Designing a minibinder against a Verrucomicrobiota FPG-type domain-containing protein

The binder covers a mostly helical surface on an FPG-type domain-containing protein from a Verrucomicrobiota bacterium. Arginines and lysines lie there alongside aromatic and aliphatic side chains. Every structure and outcome below comes from a prediction model, and none has been measured.

Target sequence: MGPDAIEIGLWQFKAIVGNRRGAVKAILLNQQLIAGIGNLYADEILFRARMHPATEAASLTDADLRRLFRATRYVLGKAIALKTDFNRFPKSWLLTHRGKRGRCPRCGGALKSVTIGGRTSWFCTHCQKQAS

Starting binder sequence: DPDEDAVADLRDAYETALATAFEDHPTPAGRRRYVRRMMRIVNVDPDPDDALDRRLDALARELLARADRRIGQ

Here is the predicted structure of the unmutated complex.
Amino acid sequence: MGPDAIEIGLWQFKAIVGNRRGAVKAILLNQQLIAGIGNLYADEILFRARMHPATEAASLTDADLRRLFRATRYVLGKAIALKTDFNRFPKSWLLTHRGKRGRCPRCGGALKSVTIGGRTSWFCTHCQKQAS
Amino acid sequence: DPDEDAVADLRDAYETALATAFEDHPTPAGRRRYVRRMMRIVNVDPDPDDALDRRLDALARELLARADRRIGQ
Repeated sequence: MGPDAIEIGLWQFKAIVGNRRGAVKAILLNQQLIAGIGNLYADEILFRARMHPATEAASLTDADLRRLFRATRYVLGKAIALKTDFNRFPKSWLLTHRGKRGRCPRCGGALKSVTIGGRTSWFCTHCQKQAS
Repeated sequence: DPDEDAVADLRDAYETALATAFEDHPTPAGRRRYVRRMMRIVNVDPDPDDALDRRLDALARELLARADRRIGQ
């Protein structure tokens, strides 16, 4: 098991996630690299960081890594405070809108899914663009 | 704006932590400890050379002072 996501600082987070080959979502889900991020929260983290789930982790800049780290700590902190009770999460979060008929809570556009690491990933194509 | 998103997220984390503190922790001291713990989870290791981190750290200190006043004692 990797270190717990809520116990590591920015520098350790960057060391784990930065310069690593593979989709950023696959790295966040990999419990051997960083522990405590499940499928739903990974999608929420990437939504809040405005990152496509297939973004190549090695391509993330320092600013990207800082934004991803802040999103990770916010999402996990909120989940802890709300005791992972899905009914208590805000309507501004992606996870309350997941699905084929769901709409992006930020821009109102349709959500799209892709499969990453055998898991379904939902994201907003407008808010979470791939580079280039 | 990603910077404003981070500011809004910190304010939201504070409101959630404060509400949960009053729900779940019966003493003022326990409420203060809970809010401080939750804010440290969200605003960990601010980099003093990063402008957004300086802004978020200042906001976190302000919010914690506000929590102290709202909790009392």

Each candidate makes substitutions in the binder and is compared with the working design, the best one so far.

1. D12G and D50S shorten two acidic side chains. Binder D12, in helix 1, lies against target Y74, hydrogen-bonds to it and forms a salt bridge with K78. Binder D50, in a loop, touches target R66 and pairs with R70. The candidate ranks far worse, and the model cannot place it reliably. Lost contacts or glycine's weak preference for helices could be responsible, but the substitutions cannot be separated.

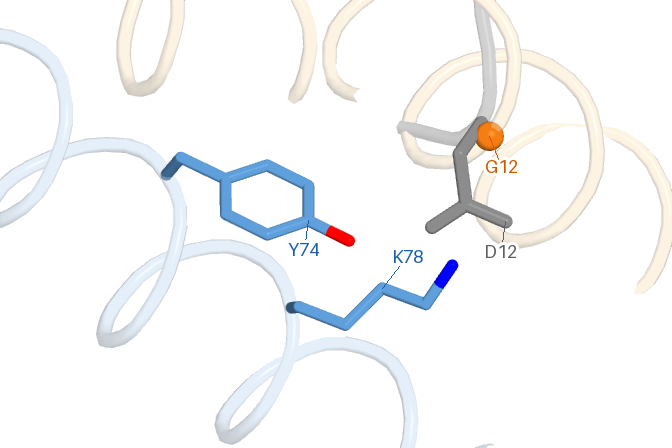
D12G beside target Y74 and K78, with the old side chain gray, the new residue orange and target residues blue. Dashes in these pictures mark polar contacts in a single prediction; a bond that most other predictions lack is treated as absent in the text.

2. T20V and V42L come together. Binder T20 only grazes target A81, while binder V42, in helix 2, rests on target Y74. The pair is predicted to be harmless, with no gain, and is not kept. The leucine still meets Y74 and the new valine stays peripheral, which probably explains why little changes.

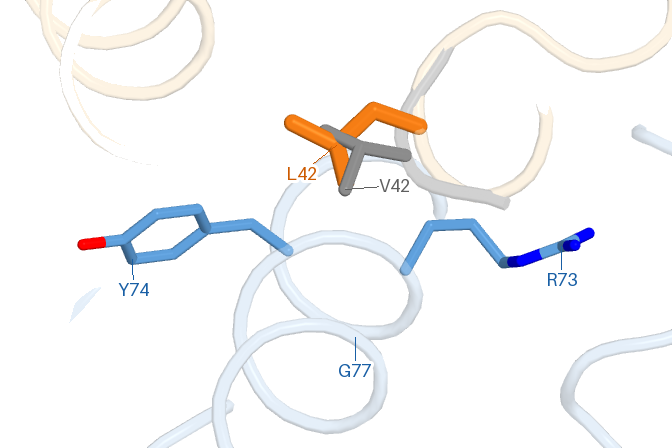
V42L with target R73, Y74 and G77.

3. D50E lengthens the loop acid that contacts target R66 and R70. The ranking hardly moves, so the starting design stays. Glutamate keeps the R66 contact but loses the R70 salt bridge, while binder D45 gains a hydrogen bond to the backbone of target L10. The bridge may be dispensable, or the new bond may offset its loss.

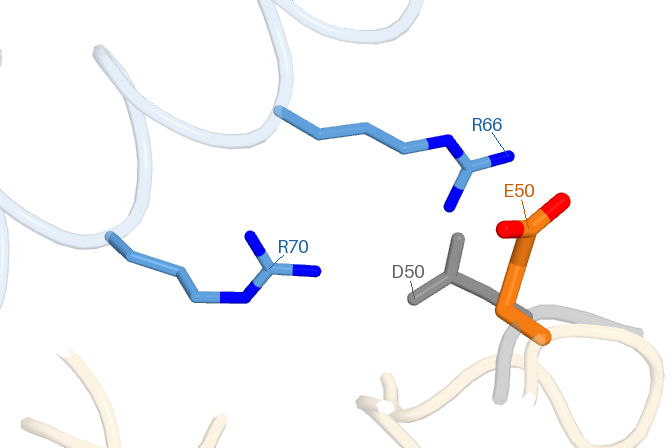
D50E with target R66 and R70.

4. D12E lengthens the acid that engages target Y74 and K78, and D45N neutralizes a loop residue that brushes target G9 and L10. Together they are predicted to be very damaging, and no dependable binding arrangement emerges. Both candidates that alter binder D12 end this way, suggesting that aspartate's reach matters as well as its charge, although neither changes it alone.

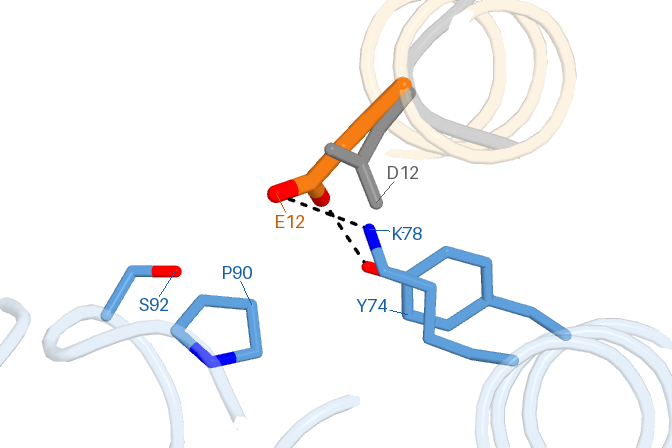
D12E with target Y74, K78, P90 and S92.

5. A13M enlarges a small helix 1 residue that sits against target Y74. This candidate ranks higher and becomes the working design. Methionine keeps that contact and extends to target G77 and K78. Glycine has no side chain, so it probably leaves room on the target helix that a longer nonpolar group can fill.

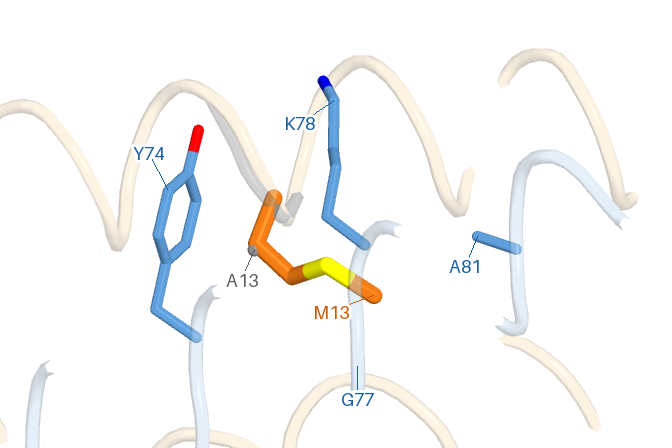
A13M with target Y74, G77, K78 and A81.

6. A51P alters a residue at the start of helix 3 that has no lasting contact with the target. It is predicted to be tolerated, without benefit, and is not carried forward. Proline makes no steady contact either, and the first turn of a helix often accommodates its ring.

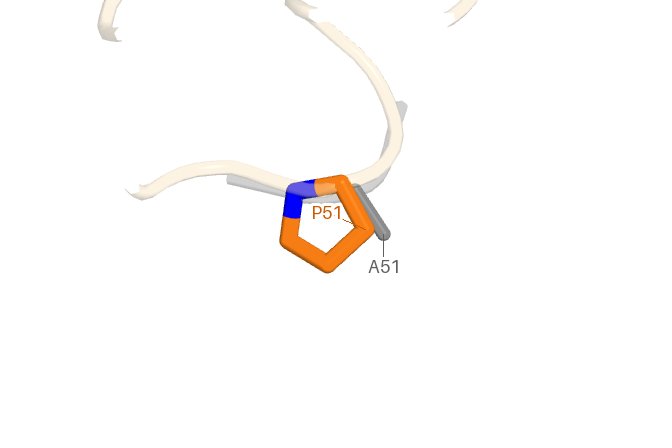
A51P, with no target residue near enough to draw.

7. M38F and I41M both change helix 2. Binder M38 lies on target I80 and A81, and the backbone of binder I41 hydrogen-bonds to target R73. The candidate ranks far lower. Yet those contacts all persist, and the new methionine also reaches I80, so the contacts do not explain the drop.

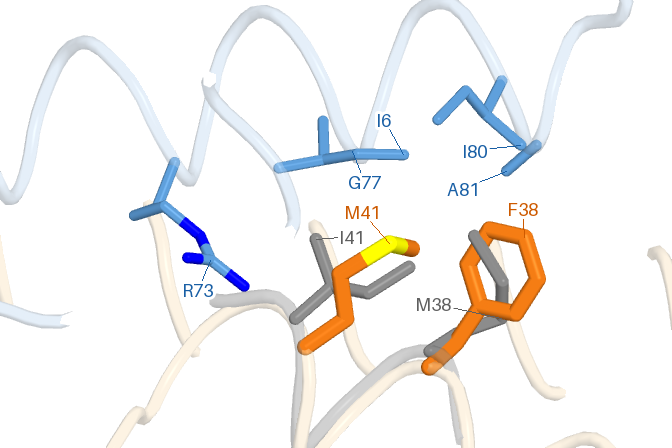
M38F and I41M with target I6, R73, G77, I80 and A81.

8. P2S replaces a proline resting on target R67, and D45E lengthens a loop residue with no stable target contact. The ranking is essentially unchanged, and neither is kept. Serine only skims R67, and glutamate brushes target G9 and L10, suggesting that these edge contacts contribute little.

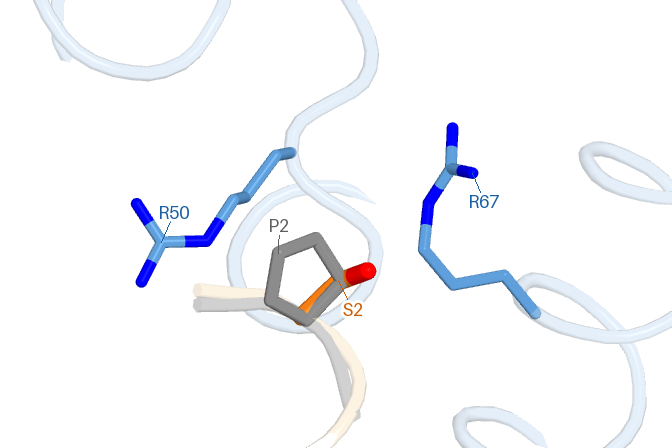
P2S with target R50 and R67.

9. D9L removes a helix 1 acid that pairs with target R48 and touches Y74. It is expected neither to help nor to hurt, and aspartate stays. Leucine gives up the salt bridge but still meets Y74, while binder L56 settles against target R70. Nonpolar packing may make up for the lost charge pair.

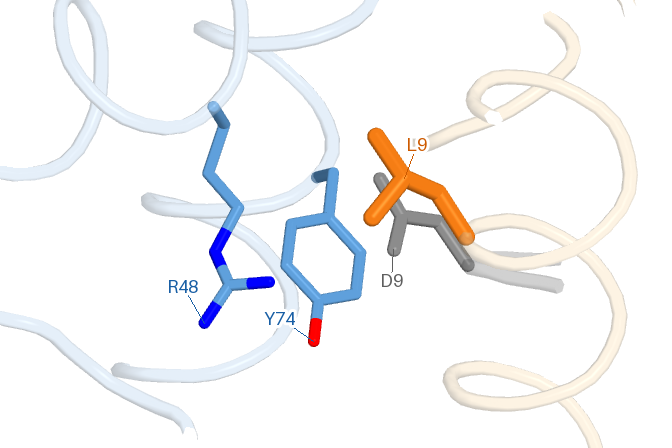
D9L with target R48 and Y74.

10. N43L and V44P change the loop after helix 2. Binder N43 has no regular partner on the target, while binder V44 lies against target F69 and R73. The candidate ranks better, and both substitutions join the working design. Proline keeps valine's contacts, leucine makes no steady ones, and the salt bridge to target R66 passes from binder D53 to D50. Proline may stiffen the loop in a useful shape, but either substitution could supply the gain.

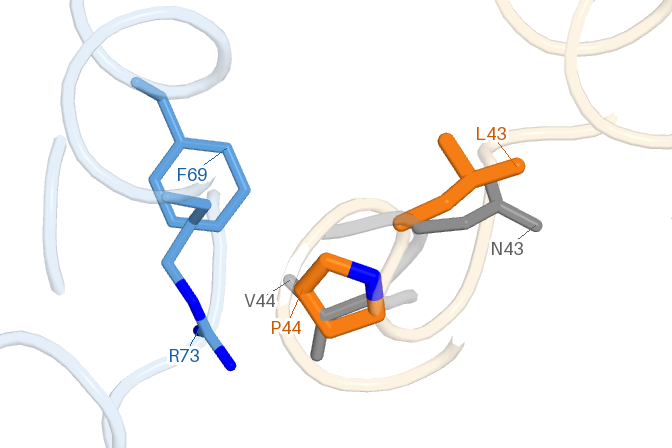
V44P and N43L with target F69 and R73.

11. R40E reverses the charge of a helix 2 residue that grazes target R73, and P44D replaces the proline lying on target F69 and R73. The pair is expected to hurt. Aspartate forms a salt bridge with R73, but the packing on both residues disappears. An exposed charge pair, competing with water, may be a poor exchange for that nonpolar contact, though R40E could also contribute.

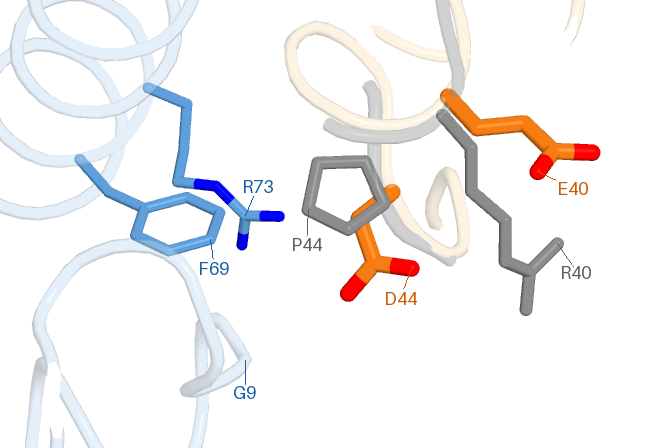
P44D and R40E with target G9, F69 and R73.

12. P44V restores valine at the contact with target F69 and R73, while L52Q makes a helix 3 residue resting on target R70 polar. This candidate ranks lower. Valine keeps the packing and adds a backbone hydrogen bond to R70, and other contacts appear elsewhere. However, glutamine loses hold of R70, as does the salt bridge from binder D50. Those losses, a more flexible loop or both could account for the result.

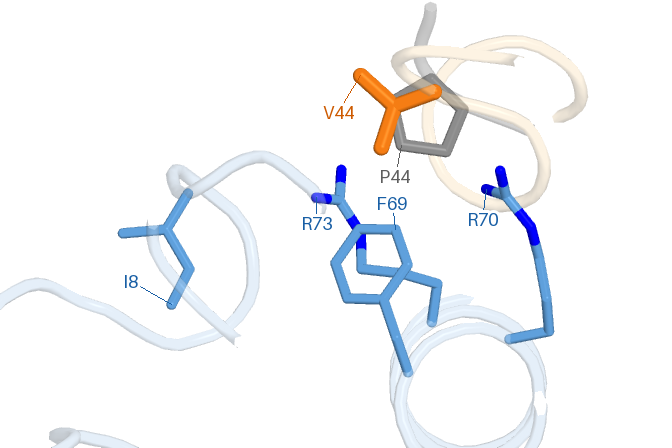
P44V with target I8, F69, R70 and R73.

13. D50N neutralizes the loop residue that now forms salt bridges with target R66 and R70. It is predicted to be harmless but no improvement, so aspartate remains. Asparagine still lies against R66 and hydrogen-bonds to R70, suggesting that a polar group can serve here without a charge.

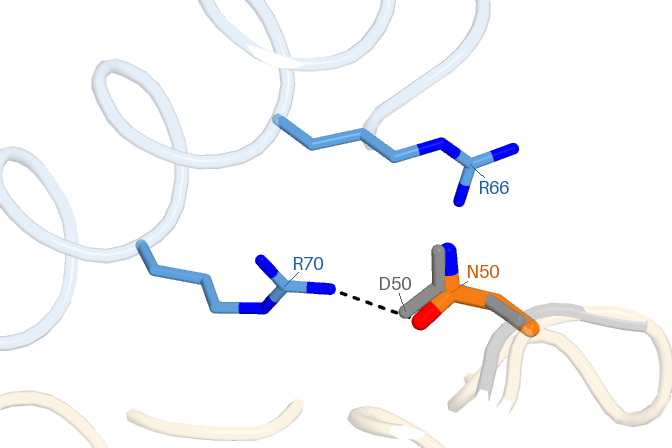
D50N with target R66 and R70.

14. D5W replaces a helix 1 acid paired with target R50, and L56D puts a charge on a helix 3 residue that just reaches target R70. The combination is predicted to be highly damaging. Tryptophan spreads over target R48, R50 and R106, and the new aspartate pairs with R70. But the R50 salt bridge is gone, binder M13 leaves target Y74, and contacts around target R66 rearrange. Either substitution may have shifted the binder's seating.

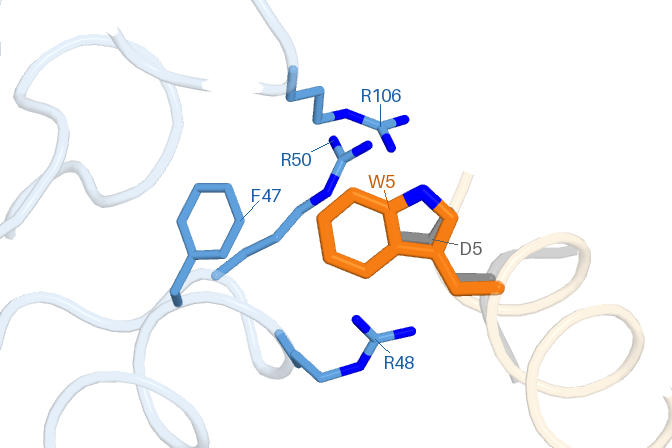
D5W with target F47, R48, R50 and R106.

15. P2I changes the proline on target R67, and I41W enlarges the residue whose backbone bonds to target R73. The result ranks worse. Isoleucine touches target R50 and R67. Tryptophan keeps the backbone bond, lies against target I6, R73, L76 and G77, and hydrogen-bonds to the I6 backbone. Meanwhile, binder M38 moves from target I80 and A81 to G77. The bulky ring may win its contacts at this neighbor's expense, though its effect is not isolated.

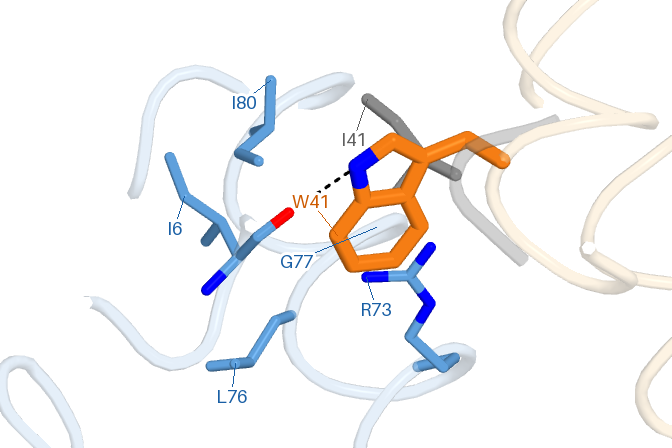
I41W with target I6, R73, L76, G77 and I80.

16. M13F puts an aromatic ring where methionine covers target Y74, G77 and K78. The candidate ranks level with the working design, which keeps methionine. Phenylalanine covers the same residues, so this site appears to accept large nonpolar groups of different shapes.

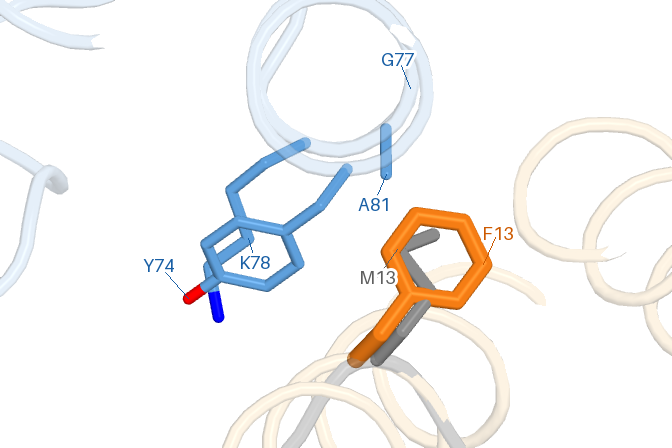
M13F with target Y74, G77, K78 and A81.

17. D50F replaces the acid paired with target R66 and R70, and L56I reshapes a residue at the fringe of R70. The pair is predicted to be harmful. Phenylalanine touches R66 but forms no salt bridges, isoleucine remains marginal, and binder V42 loses target Y74. Since glutamate and asparagine are tolerated at binder position 50, bulk or lost polarity is a likelier cause than lost charge, although L56I may play a part.

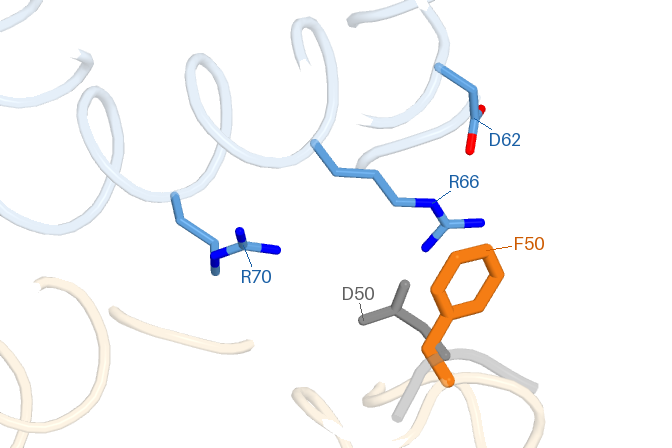
D50F with target D62, R66 and R70.

The best design overall is candidate 10, which carries A13M, N43L and V44P. It ranks far better than the start, and its interface is predicted with confidence.

Final binder sequence: DPDEDAVADLRDMYETALATAFEDHPTPAGRRRYVRRMMRIVLPDPDPDDALDRRLDALARELLARADRRIGQ

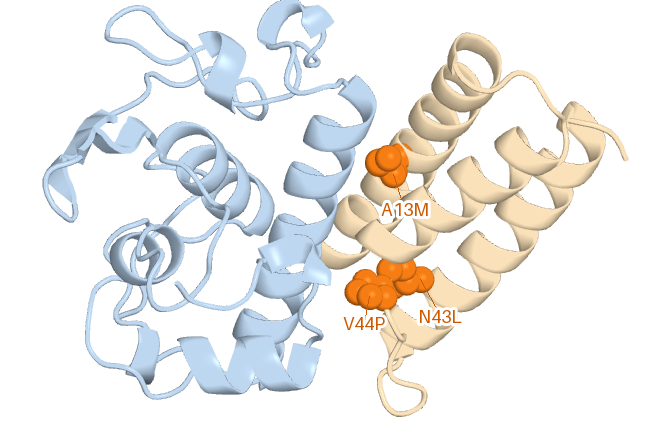
The final complex, with the target pale blue, the binder pale orange and the side chains of A13M, N43L and V44P as orange spheres.

The predictions favor a binder that covers the target helix around Y74, G77 and K78. A large nonpolar side chain at binder position 13, methionine or phenylalanine, is the best-supported preference. Beside it, aspartate at 12 appears important, though that evidence comes from paired substitutions. The favored binder also places methionine 38 on target I80 and A81, valine or leucine 42 on target Y74, and leucine 52 on target R70. Its proline 44, introduced together with leucine 43, covers target F69 and R73.

Around these contacts, binder acids meet the target's positive charges, but not every salt bridge is needed: binder position 9 accepts leucine, and 50 accepts glutamate or asparagine. The predictions disfavor candidates that replace binder D12, put bulky aromatics at 5, 38, 41 or 50, or put polar or charged groups at 44, 52 or 56, although each of these changes comes with a second substitution. Added contacts seem to offer little when they displace the packing already in place.